Target, an SRPBCC domain-containing protein from Pyruvatibacter mobilis: MQIDVHGEMPGKGYTITRLLDAPRDLVFSVWTEPEHIRNWMFPANFQHTDGGCEVRVGGEWFAVIRSPGGEDYRMEGEYVEVVPGRRIVQTHQWINADGPGVKTLITITFEDEGSKTRLTFTQTGFEARDMRLSNSEGWGEVLDNLDAYLRREAA

Starting nanobody (VHH): QVQLVESGGGVVQPGRSLRLSCAASGFTSSIKWMGWYRQAPGKQRELVASIILFFYLTNYADSVKGRFTISRDNSKNTMYLQMNSLKPEDTAVYYCATNDDSSPLIEDYDHWGQGTQVTVSS

Modelled complex:
Amino acid sequence: MQIDVHGEMPGKGYTITRLLDAPRDLVFSVWTEPEHIRNWMFPANFQHTDGGCEVRVGGEWFAVIRSPGGEDYRMEGEYVEVVPGRRIVQTHQWINADGPGVKTLITITFEDEGSKTRLTFTQTGFEARDMRLSNSEGWGEVLDNLDAYLRREAA
Amino acid sequence: QVQLVESGGGVVQPGRSLRLSCAASGFTSSIKWMGWYRQAPGKQRELVASIILFFYLTNYADSVKGRFTISRDNSKNTMYLQMNSLKPEDTAVYYCATNDDSSPLIEDYDHWGQGTQVTVSS
Repeated sequence: MQIDVHGEMPGKGYTITRLLDAPRDLVFSVWTEPEHIRNWMFPANFQHTDGGCEVRVGGEWFAVIRSPGGEDYRMEGEYVEVVPGRRIVQTHQWINADGPGVKTLITITFEDEGSKTRLTFTQTGFEARDMRLSNSEGWGEVLDNLDAYLRREAA
Repeated sequence: QVQLVESGGGVVQPGRSLRLSCAASGFTSSIKWMGWYRQAPGKQRELVASIILFFYLTNYADSVKGRFTISRDNSKNTMYLQMNSLKPEDTAVYYCATNDDSSPLIEDYDHWGQGTQVTVSS
């Protein structure tokens, strides 16, 4: 256990793994192309209302999702690492009404497993436990939506 | 069934702080939104702060931005409103509310607490 200069454990994270019934290159393209992203990058009962990405080191990405109550929420970041078909590292922040939220780091890997893809999603850099757990729940729902979208695309 | 109980209200001088608590019982994983409303005498009930529980997405009325902070303790099913730099115009009965998102039309909230009085006077 490491303790920072303030007596806390900074930078904690979580990992989600999904076995997706789609080829690795398709899963990678679905993660990196705005026309695909708009169909899955939102949790249950939300809508994707805007987004964009320039998938290269230093490129920026953003997404706007709308709650059932009609409130828009923006997240954004930049790409730190892009290994085509294999790995993406990108920053992530929610944009709150009073400014950017905590900056975290998302790492996604794509590995062949037979004809399927093992996607591993890791997010790190949380300072608060409740923030970390809440984000793991939200991204879990988003990844379920990705899985459902991929099944439609592969059919 | 979900029941909401507010606490932490009181009488304070301007510039001071209070922390309100909203304890939920009967809470299920289907609750996705919680909020704080207030109602001053003779006025309509107004939203003060809200939180969507996954992703921890917060929203605030303009009149309280920078002064109030909504938070949640997952281990206790409790929502908090930290109210700093209180002003006389913050005097009101404060209510917590939830909508469990089982209805696609979230125009009215399904569950309300009984309220807690906050009075800011010199």

The site on the target combines a helical stretch from R129 to V142, strand residues including E71, Y73 and W94, and loops bearing P43, F46, P68 and D98. Each chain is numbered sequentially, without an antibody numbering scheme. All structures and changes in binding here are computed, and none is measured. Each mutant is made from the template, the best design so far, and compared with it. Substitutions are always in the binder.

What does S102Y, in CDR3, do to the starting design?

Result: With S102Y, predicted binding is stronger. The starting design cannot be placed reliably on the target, whereas the new tyrosine rests against target F46 and P68. Its ring probably reaches a surface that serine is too short to use. This mutant becomes the template.

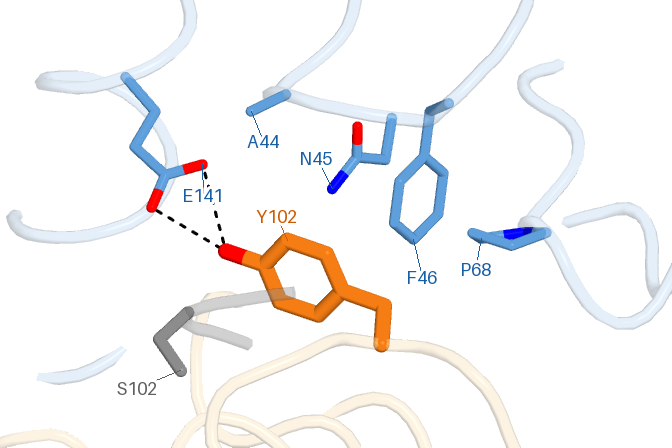
S102Y near target F46, P68 and E141, with the old side chain gray, the new one orange and target residues blue. Dashes in these pictures mark polar contacts in a single prediction; the description keeps to bonds found in a majority of the models.

How does F55S, in CDR2, affect binding?

Result: F55S is predicted to be highly deleterious. The template's phenylalanine sits among target P43, W94, N135, G138, W139 and V142, and its backbone hydrogen-bonds to that of target S134. Serine presumably leaves this largely nonpolar pocket empty, and the mutant has no dependable binding mode.

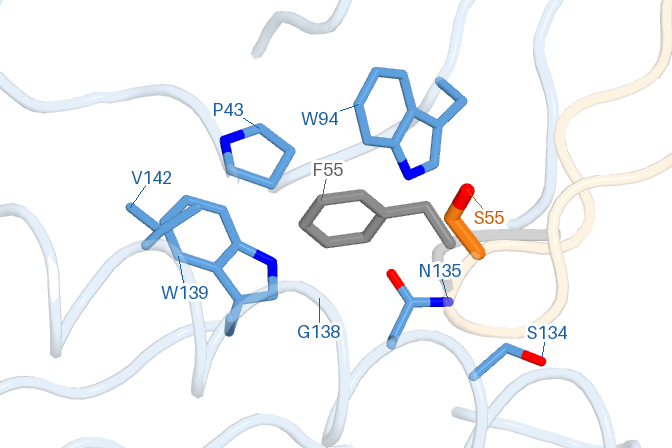
F55S with target P43, W94 and W139.

What happens with F55M?

Result: Predicted affinity falls sharply with F55M, and the binder's position becomes uncertain. Methionine is hydrophobic, but its flexible chain is probably a poor replacement for a flat ring beside target W94 and W139.

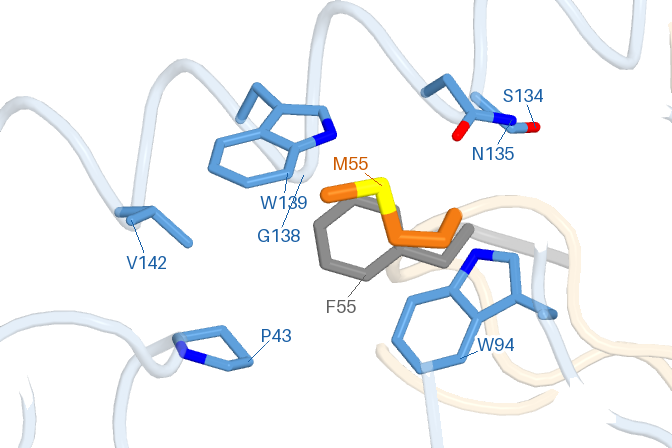
F55M with target W94, G138 and W139.

In CDR1, what is the effect of K32W?

Result: K32W is predicted to be neutral. The lysine has no steady partner, while tryptophan meets target F46, S67 and P68. Binder Y56 also gains target S134, but binder F55, N74 and Y102 lose their respective contacts with target V142, D130 and F46. Gains and losses may cancel, and the template keeps K32.

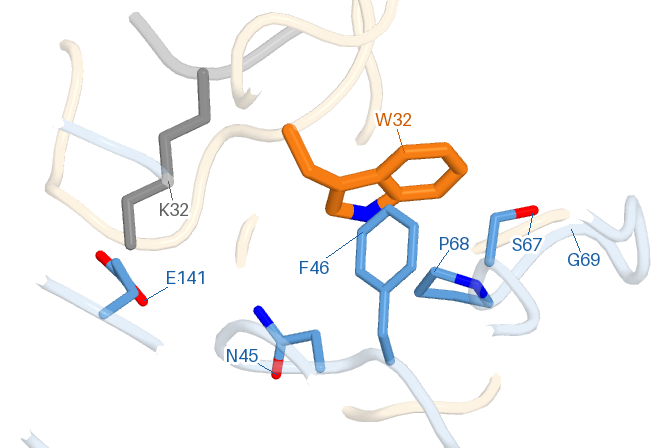
K32W with target F46, S67 and P68.

How does Y102F, which removes a hydroxyl group, compare?

Result: Y102F leaves predicted affinity about the same. The ring stays against target P68 and exchanges target F46 for N45. Elsewhere, binder K32 forms salt bridges with target E137 and E141, and binder Y56 meets target S134. The hydroxyl appears dispensable in this template, which stays as it is.

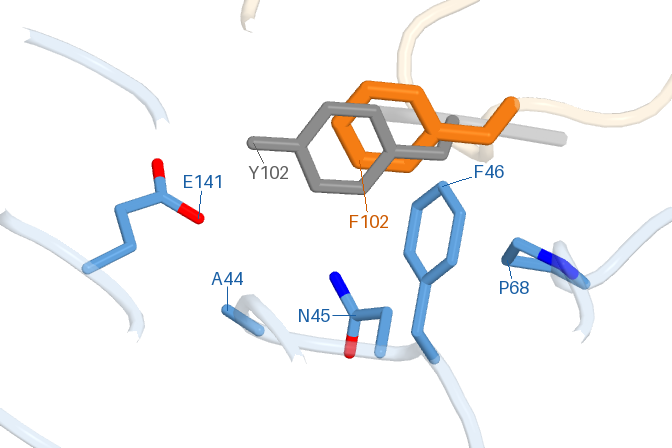
Y102F with target N45, F46 and P68.

What does the larger ring of Y102W do?

Result: Predicted binding is essentially unchanged by Y102W, so tyrosine stays. Like phenylalanine, tryptophan lies against target N45 and P68. Binder K32 gains a salt bridge to target E141 and binder Y56 touches target S134, while binder N74 loses its backbone hydrogen bond to target D130. This loop surface seems to accept rings of different sizes.

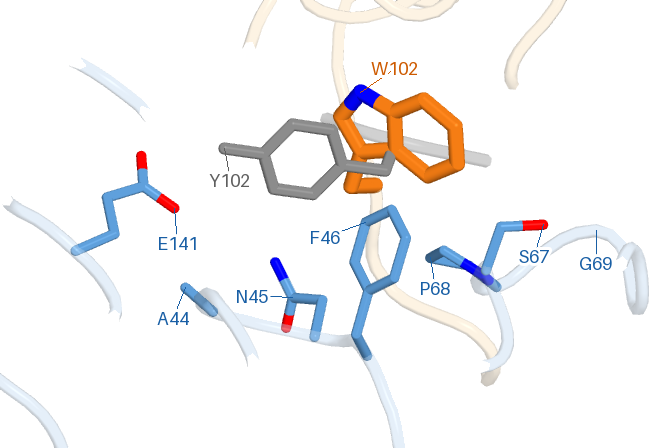
Y102W with target N45, F46 and P68.

What follows when Y102R puts a positive charge there?

Result: Y102R is also predicted to be neutral and is not carried forward. Arginine gives up target F46 and P68 for a salt bridge with target E141, and binder N59 loses its hydrogen bond to target E71. What arginine shares with the three aromatics is reach, which may matter more here than any particular contact.

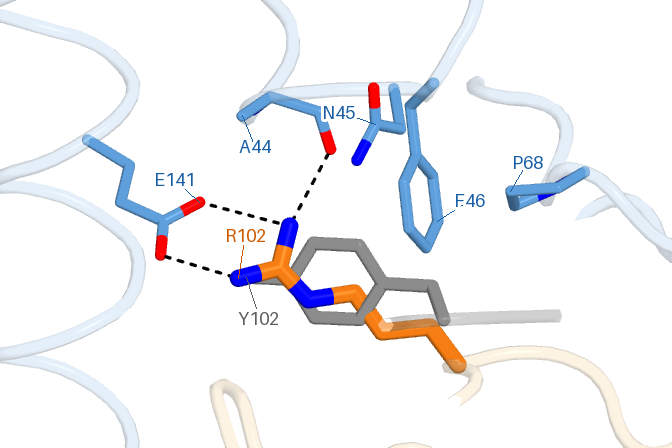
Y102R with target F46, P68 and E141.

Back in CDR2, how does F55T fare?

Result: F55T is expected to reduce affinity greatly. No reliable complex emerges. Threonine is short, branched and polar, and probably cannot span the space from target P43 to W139 that phenylalanine occupies.

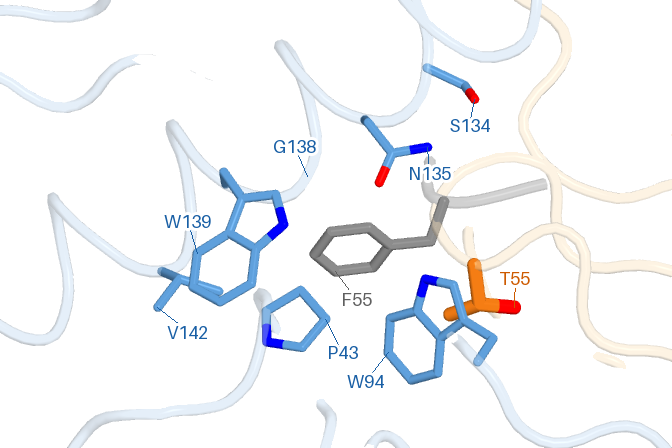
F55T with target P43, W94 and W139.

What is the combined effect of N59Y/Y102S?

Result: Predicted binding is far weaker for N59Y/Y102S, and the mutant has no well-defined placement. In the template, N59 in CDR2 touches and hydrogen-bonds to target E71, while Y102 covers target F46 and P68. Restoring serine undoes the earlier gain and plausibly contributes, but the effect of N59Y alone on the template is unknown.

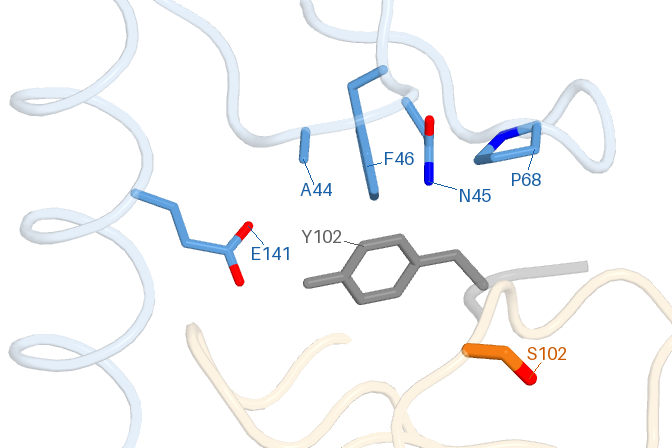
The Y102S substitution with target F46, P68 and E141.

What does L57V do in CDR2?

Result: With L57V, predicted affinity falls steeply. Leucine lies against the rings of target Y73 and W94, whereas the valine mutant cannot be positioned with confidence. Valine is also nonpolar, but it is shorter and branches closer to the backbone, so it may fail to reach those rings.

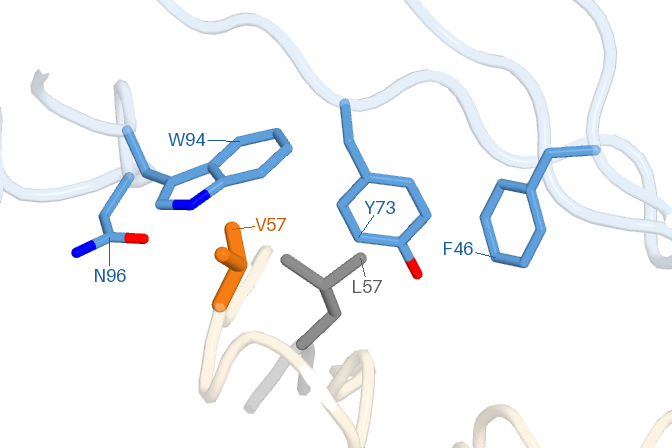
L57V with target F46, Y73 and W94.

How does the neighboring substitution Y56D compare?

Result: Y56D is expected to leave affinity about level, although the binder shifts on the target. Aspartate retains tyrosine's contact with target M131 and adds backbone-mediated hydrogen bonds with target N96 and V102. Binder K32 pairs with target E141, and binder L53 leans on target D130 and S134. In exchange, binder L53 and F55 lose their hydrogen bonds to target S134, and F55 parts from target P43. The trade appears even, and Y56 stays.

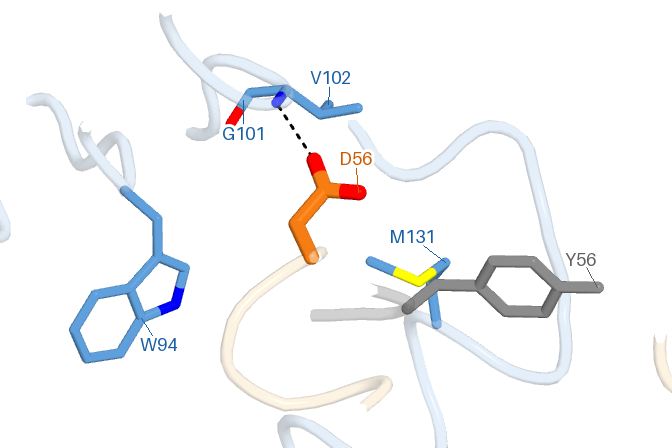
Y56D with target W94, V102 and M131.

What happens when F54L replaces a CDR2 ring with an aliphatic chain?

Result: Predicted affinity rises greatly with F54L. Both side chains touch target P43 and G138, but leucine leaves target F46 and meets E137 and E141 on the helix. It may fit better against the nonpolar stems of these glutamates, enough to outweigh the lost backbone hydrogen bond from binder L53 to target S134. This mutant is the new template.

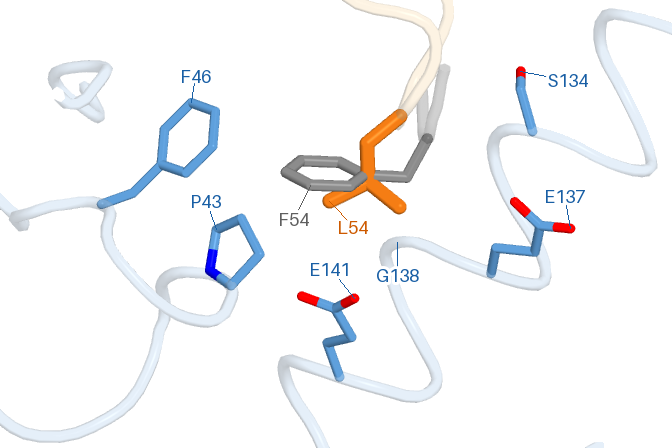
F54L with target P43, F46, E137, G138 and E141.

What do the paired substitutions L54I/L105P do?

Result: L54I/L105P is predicted to be beneficial and becomes the template. Isoleucine keeps target P43, E137 and G138 but releases E141, which now hydrogen-bonds to binder Y102. In the framework, Y60 gains contact with target A97 and a hydrogen bond to target D98, while binder K65 loses A97. Binder position 105 has no steady target contact before or after, though proline might stiffen CDR3. Neither substitution can be credited alone.

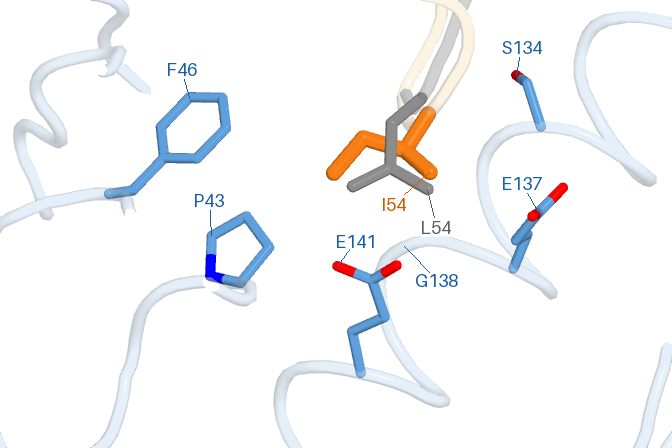
The L54I substitution with target P43, E137 and G138.

How does L53D/Y102W fare?

Result: L53D/Y102W is expected to reduce affinity. Binder L53 only grazes target S134, and aspartate there brings a negative charge near target E137. Tryptophan keeps target F46 and P68 but lacks tyrosine's hydrogen bond to target E141. Contacts also change across binder positions 54 to 57, with both gains and losses. Charge repulsion is a plausible cause, since Y102W was neutral earlier, but that template had no such hydrogen bond to lose, so either substitution may contribute.

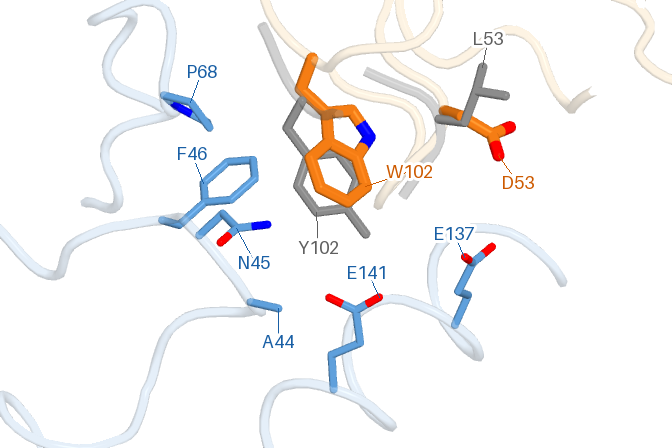
L53D/Y102W with target F46, P68, E137 and E141.

What does the added hydroxyl of F55Y do?

Result: Predicted binding is weaker with F55Y. The ring keeps most of its neighbors, losing target V142, and gains hydrogen bonds to the backbone of target G138 and W139. Binder I54 also picks up target E141. These additions may not repay the cost of stripping water from a hydroxyl and fitting it into a snug pocket.

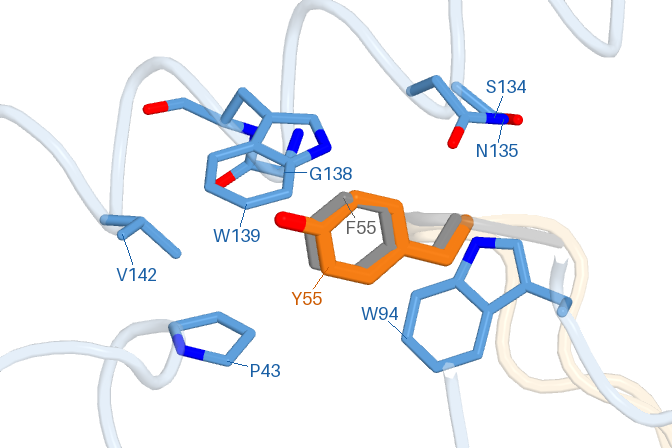
F55Y with target G138, W139 and V142.

What is the effect of F55I?

Result: F55I is predicted to be strongly deleterious, with no trustworthy arrangement of the complex. Isoleucine is nonpolar, but its branched shape probably cannot reproduce the ring's contacts with target W94, G138 and W139.

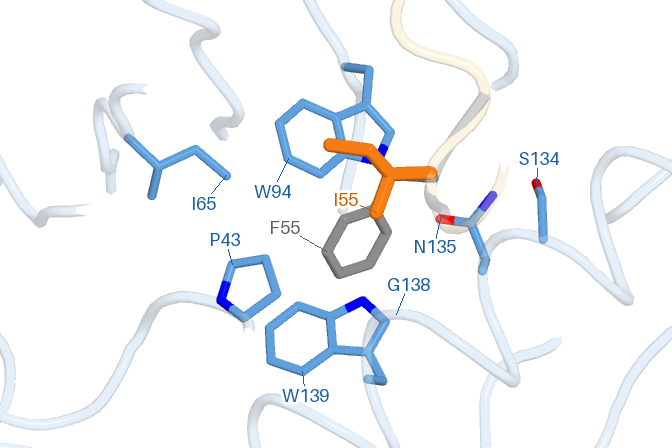
F55I with target W94, G138 and W139.

The best design overall is the L54I/L105P mutant, which differs from the start by F54I/S102Y/L105P. Its predicted binding is far stronger than the start's, and its interface is modelled with confidence.

Final sequence: QVQLVESGGGVVQPGRSLRLSCAASGFTSSIKWMGWYRQAPGKQRELVASIILIFYLTNYADSVKGRFTISRDNSKNTMYLQMNSLKPEDTAVYYCATNDDYSPPIEDYDHWGQGTQVTVSS

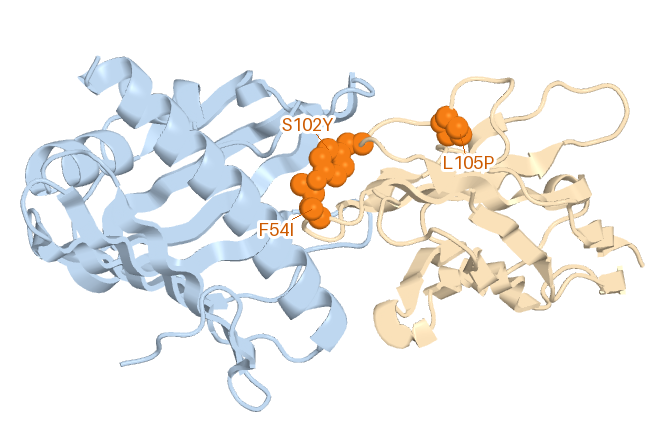
The final complex, with the target pale blue, the binder pale orange and the side chains that differ from the start as orange spheres.

Against this target, the predictions favor an interface carried by a hydrophobic CDR2. They prefer phenylalanine at binder position 55, in the pocket by target W94 and W139, and leucine at 57, against target Y73 and W94. At 54 they favor an aliphatic side chain along the target helix, either leucine or isoleucine, the latter tried only with binder P105. In CDR3, position 102 suits a large side chain that reaches target P68 or E141. Binder I52, N59 and Y60 add contacts with target F46, E71 and D98, respectively, while binder positions 32 and 56 each tolerate a very different residue.

The predictions disfavor any of the tested replacements for binder F55, especially those without a ring, as well as valine at 57 and serine at 102. More tentatively, they argue against a negative charge at 53, near the acidic face of the target helix.